# Nanobody substitutions against a DUF309 domain

A glutamate on a loop stood out in an otherwise helical site on the target, a DUF309 domain-containing protein from Campylobacterales. All structures and binding effects described here were computed, and confirming them would take experiments.

Target sequence: MATEPTGITESCEAFVLSISEGRYYDAHEDLEPLWYPRRFEDNNEVRLWKGFINAAVSFELAKRGRKEASAKAWQTYLKYFSLLENLVTPHKELYVKIAKLLEKKHGMLCASAALSRTQR

Starting nanobody (VHH): EVQLVESGGGVVQPGRSLRLSCAASGFTFSLYYMHWVRQAPGKGLEWIGNINIGGDTDYNPSLKSLVTISRDDSTNTLYLQMNSLRAEDTAIYYCARNSGFSASSPLAYWGKGTLVTVSS

Residues were numbered sequentially along each chain, without an antibody numbering scheme. Each candidate was made from, and compared with, the reference, meaning the best nanobody up to that point.

## CDR3 and CDR2

P106E replaced a CDR3 proline that had no lasting contact with the target. The modelled interaction was essentially unchanged, and the starting design remained the reference. The glutamate found no steady partner either, which probably explained why its charge mattered so little.

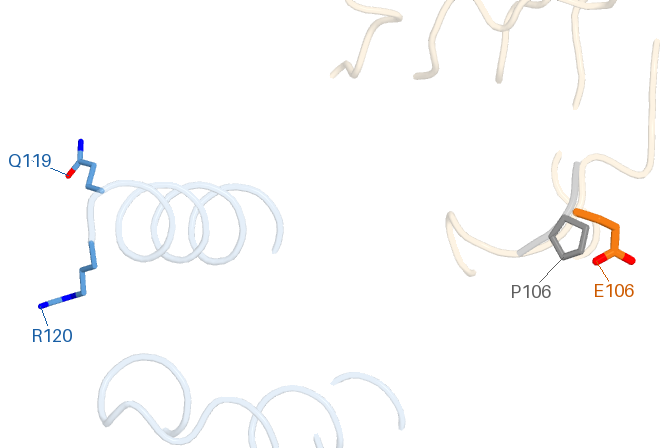
P106E, with the old side chain in gray, the new one in orange, and target Q119 and R120 in blue. The close-ups each come from a single predicted structure, whose polar contacts are dashed; the text goes by what most predictions agree on, which may be fewer bonds.

F101V changed the CDR3 phenylalanine that rested against target F81 and S82. This candidate was a poorer predicted binder and could not be placed reliably on the target. Valine was probably too short to cover the surface that the ring had reached.

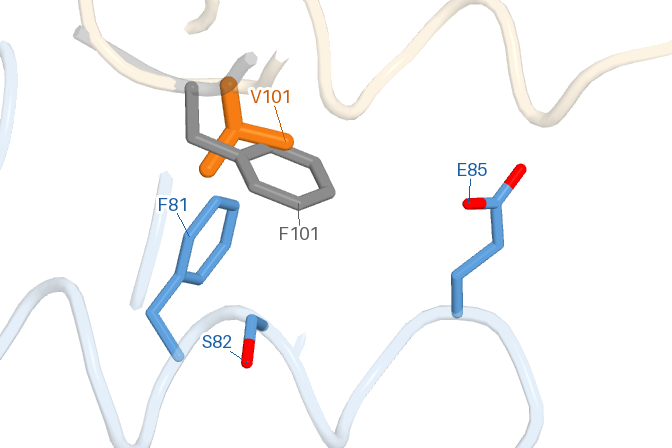
F101V laid onto the reference pose, with target F81, S82 and E85.

In G54F+D56Q+A103H, the glycine had grazed target K100, E103 and K104, the aspartate had formed a salt bridge with K104, and the alanine had lacked a steady contact. The modelled interaction became much weaker, with no dependable pose. Crowding by the new ring and loss of the charge pair were both plausible causes.

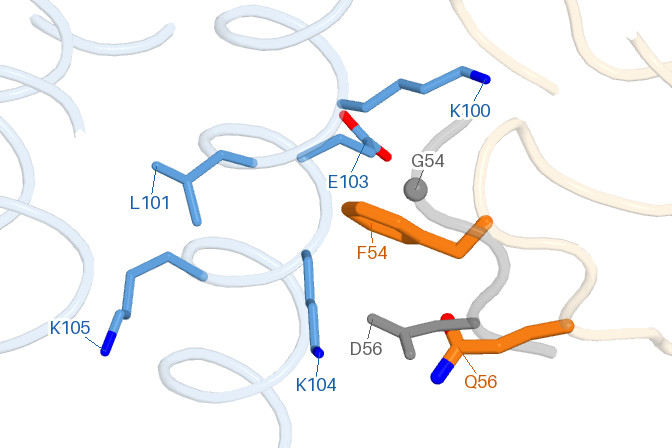
G54F and D56Q near target K100, E103 and K104.

## CDR1 at the loop glutamate

Y32I exchanged a tyrosine that both lay against target E85 and hydrogen-bonded to it. The result was a poorer predicted binder of uncertain placement. Isoleucine had no side-chain donor to offer the carboxylate, a likely reason for the decline.

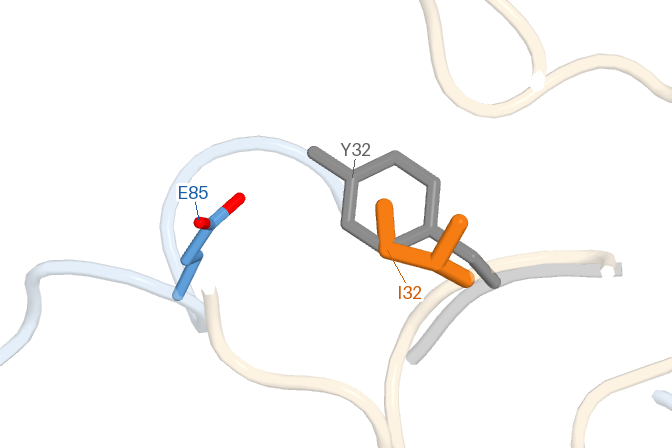
Y32I beside target E85.

Y32F+D58S+S102Y altered the same tyrosine, along with an aspartate that had no stable target contact and a serine that just brushed target L78. Here the modelled interaction weakened sharply, and no trustworthy pose emerged. The missing tyrosine hydroxyl was one suspect, though this candidate could not separate the three changes.

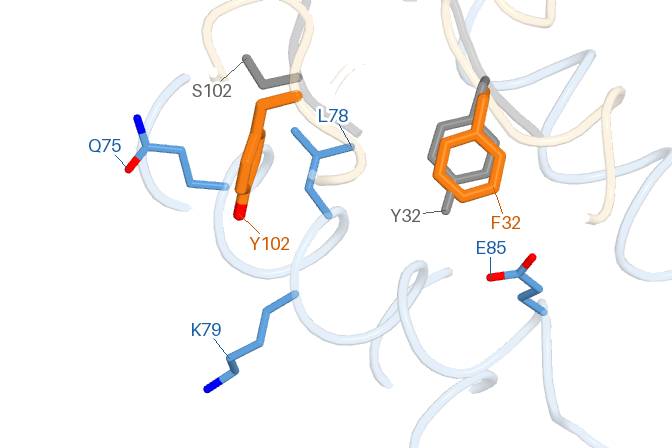
Y32F and S102Y, with target Q75, L78, K79 and E85.

Y32F alone kept the ring and removed only the hydroxyl that bonded to target E85. That was enough to give a far poorer predicted binder, again without a reliable pose. The hydrogen bond therefore appeared important, and its loss could have accounted for the preceding result. The contacts did not explain why phenylalanine cost more than isoleucine.

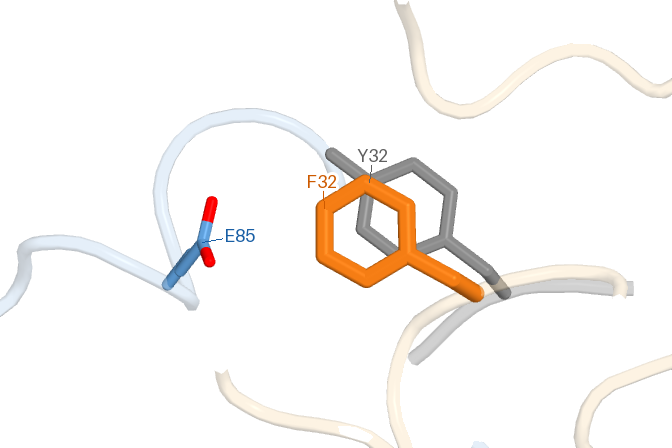
Y32F next to target E85.

## Around the helix bearing target E103

G54A added a methyl group where the CDR2 glycine had only skimmed target K100, E103 and K104. The modelled interaction grew much stronger, and this candidate became the reference. The pose shifted, with the alanine settling against target E103 and K104. Its methyl probably filled a small gap beside the nonpolar stems of those charged side chains, and it may also have stiffened the loop.

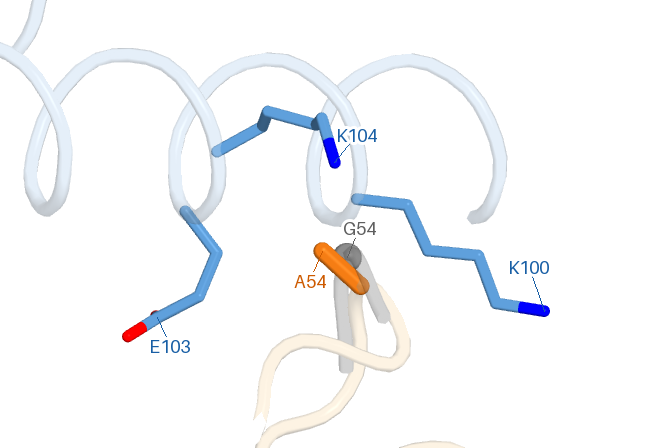
G54A with target K100, E103 and K104.

Y33T+I53A+A54G shortened three residues. The tyrosine had hydrogen-bonded to target E103, the isoleucine had nestled among F81, A99, K100 and E103, and the alanine had touched E103 and K104. A much poorer predicted binder resulted, and its position was unresolved. The combination presumably removed too much of the surface facing this helix.

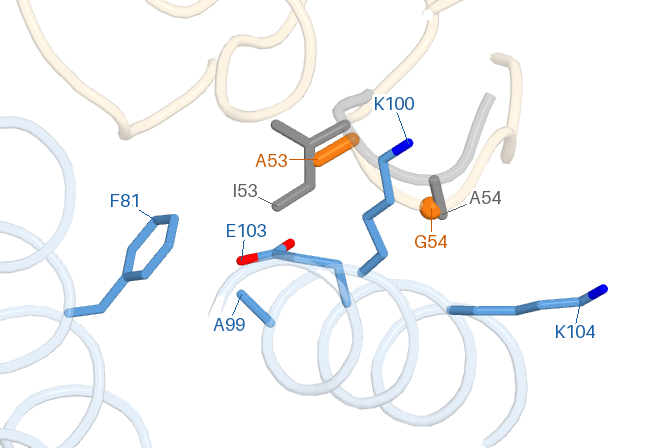
I53A and A54G, with target F81, A99, K100, E103 and K104.

T28S+Y33W+A108G involved a threonine with backbone and side-chain hydrogen bonds to target E85, the tyrosine bonded to target E103, and a CDR3 alanine without steady contacts. The modelled interaction strengthened, so all three substitutions joined G54A in the reference. Binder S28 kept the backbone bond and packing at target E85, while binder W33 lay against target E103 without a hydrogen bond. The broader indole ring may have made up for the lost bonds, but no substitution could be credited individually.

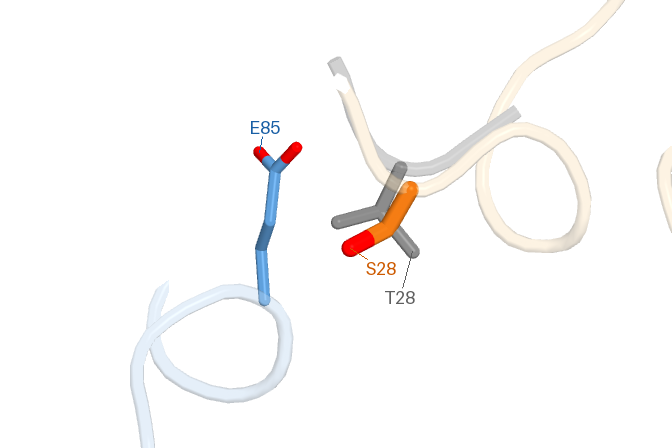
T28S beside target E85.

A54G took away the methyl that met target E103 and K104. The candidate was a far poorer predicted binder. Glycine once more made only glancing contact with target K100, E103 and K104, supporting the idea that the methyl filled useful space in this background too.

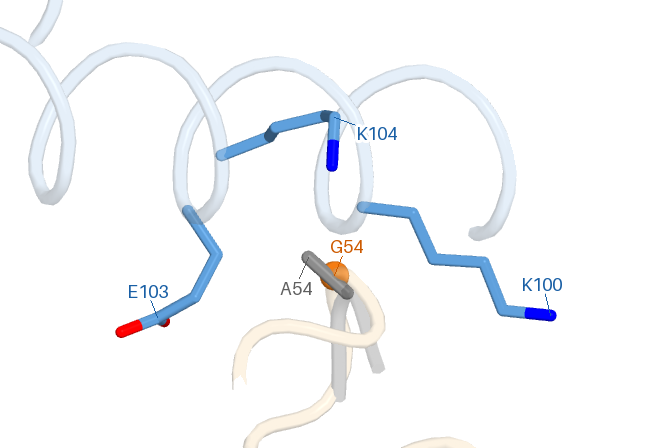
A54G facing target K100, E103 and K104.

## The hydrophobic patch around target F81

L31M+A54G+D58N combined that same reversal with changes to a leucine seated against target F81, L84, E85 and V96 and an aspartate with no regular partner. The modelled interaction was much weaker. In a shifted pose, methionine retained target F81, L84 and E85 but lost V96, and glycine hardly reached the helix. Since A54G alone had been so costly, the effect of the other two remained unclear.

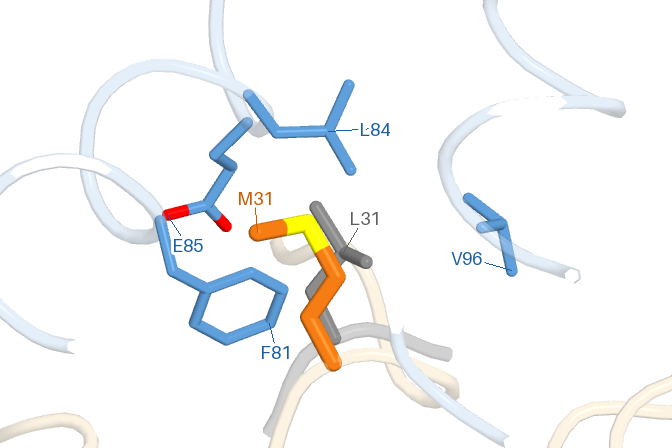
L31M with target F81, L84, E85 and V96.

L31K put a positive charge in place of the leucine that touched target F81, L84, E85 and V96. It produced a much poorer predicted binder. The nanobody adopted a different pose, in which the lysine had no sustained target contact. Burying a charge in this largely hydrophobic patch was probably unfavorable, even with a glutamate nearby.

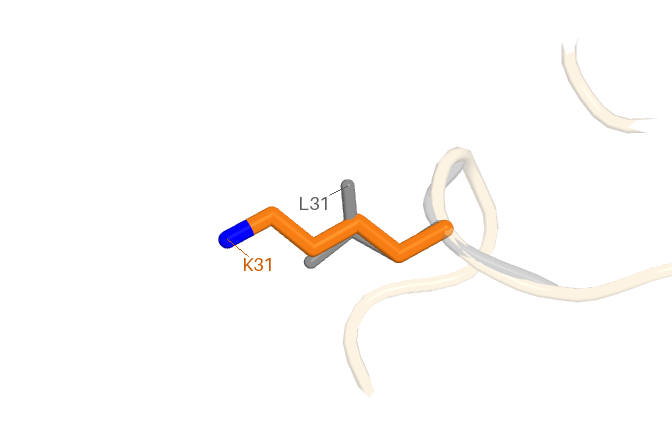
L31K with the reference binder laid onto the new pose, and no target residue near enough to be drawn.

S28P+L31M+W33T changed the CDR1 serine whose backbone bonded to target E85, the leucine on the hydrophobic patch, and the tryptophan against target E103. The modelled interaction weakened greatly, leaving the pose in doubt. Proline's lack of a backbone NH may have disrupted the hydrogen bond, and threonine offered much less surface than tryptophan.

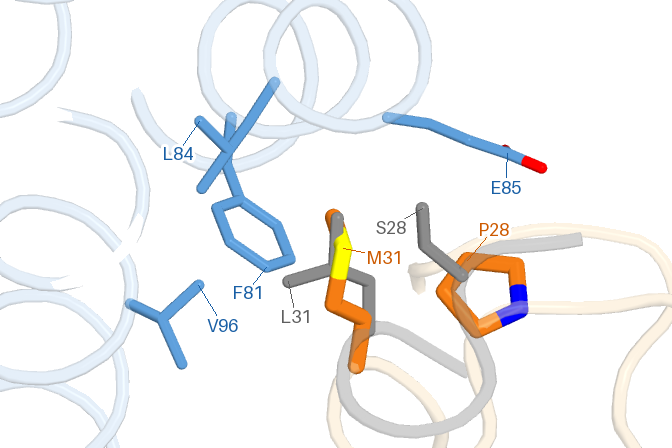
L31M and S28P near target F81, L84, E85 and V96.

L31F+I53V+D56G replaced the leucine and isoleucine that shared target F81, together with the aspartate paired with target K104. This was a far poorer predicted binder, for which no convincing pose was found. Glycine could not form the salt bridge, and the reshaped hydrophobic residues may have fitted less well, though their shares were unknown.

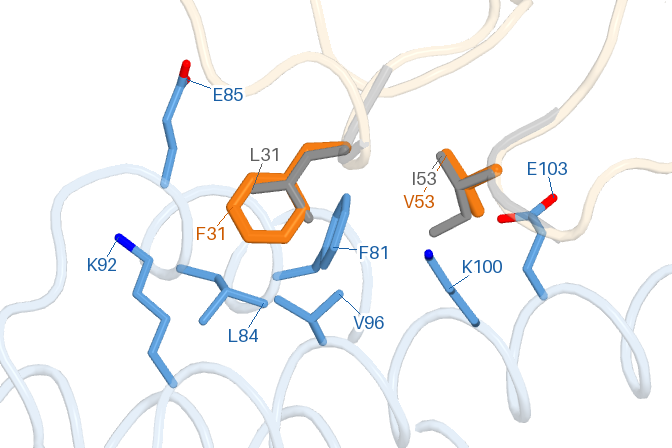
L31F and I53V laid onto the reference pose, with target residues including F81, L84, V96 and E103.

In S30F+I53A+F101Y, the serine had lightly touched target V96 and K100, the isoleucine had spanned F81, A99, K100 and E103, and the phenylalanine had covered F81 and S82. A much weaker modelled interaction followed, without a credible pose. Lost isoleucine packing was one possible cause, as was added bulk at binder position 30.

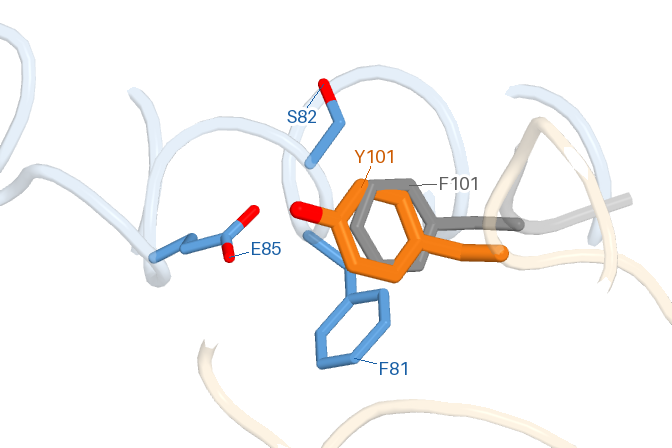
F101Y overlaid on the reference pose, with target F81, S82 and E85.

Y32G+N52Y+F101Y altered the tyrosine bonded to target E85, an asparagine resting on target E103, and the phenylalanine on target F81 and S82. The candidate came out as a much poorer predicted binder. The pose moved, and binder G32 had no steady contact, while binder Y52 still met target E103 and binder Y101 added target L78 to its partners. Binder W33 traded packing for a hydrogen bond to target E103, the backbone of binder I53 bonded to that glutamate too, and binder A54 reached target K100. These gains apparently could not offset losing the tyrosine at position 32, although that change was not isolated.

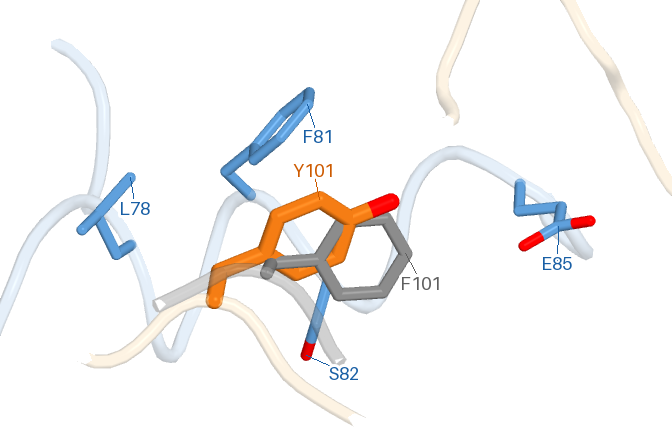
F101Y with target L78, F81, S82 and E85.

## The interface as a whole

The best design carried T28S+Y33W+G54A+A108G. It was a far better predicted binder than the start, with a confidently modelled interface.

Final sequence: EVQLVESGGGVVQPGRSLRLSCAASGFSFSLYWMHWVRQAPGKGLEWIGNINIAGDTDYNPSLKSLVTISRDDSTNTLYLQMNSLRAEDTAIYYCARNSGFSASSPLGYWGKGTLVTVSS

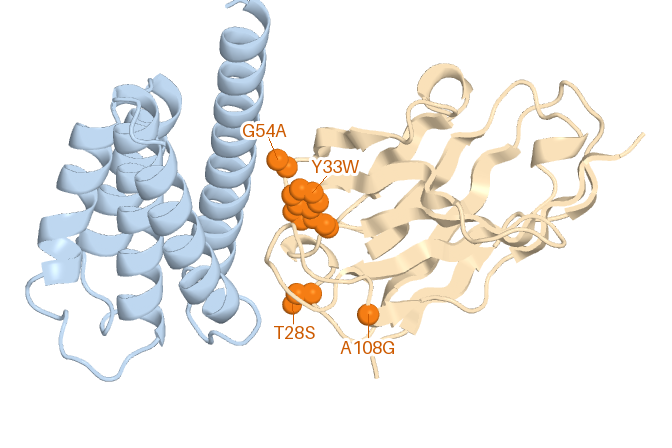
The final complex, with the target in pale blue, the binder in pale orange, and side chains that differ from the start as orange spheres.

The predictions favored a binder that held target E85 through the hydroxyl of Y32 and the backbone at position 28, and that surrounded target F81 with hydrophobic side chains: L31, I53 and the aromatic F101. Against target E103 and K104, they favored a small nonpolar alanine at binder position 54, with W33 supported only as part of a combination. Binder D56 and the framework residue D73 kept salt bridges to target K104 and K100, respectively, although neither was tested alone.

The clearest things to avoid in the binder were losing the hydroxyl at 32, lysine at 31, glycine at 54 and a small side chain in place of the ring at 101. Shrinking positions 33 and 53 or neutralizing 56 also accompanied weaker modelled interactions, but was only seen alongside other substitutions.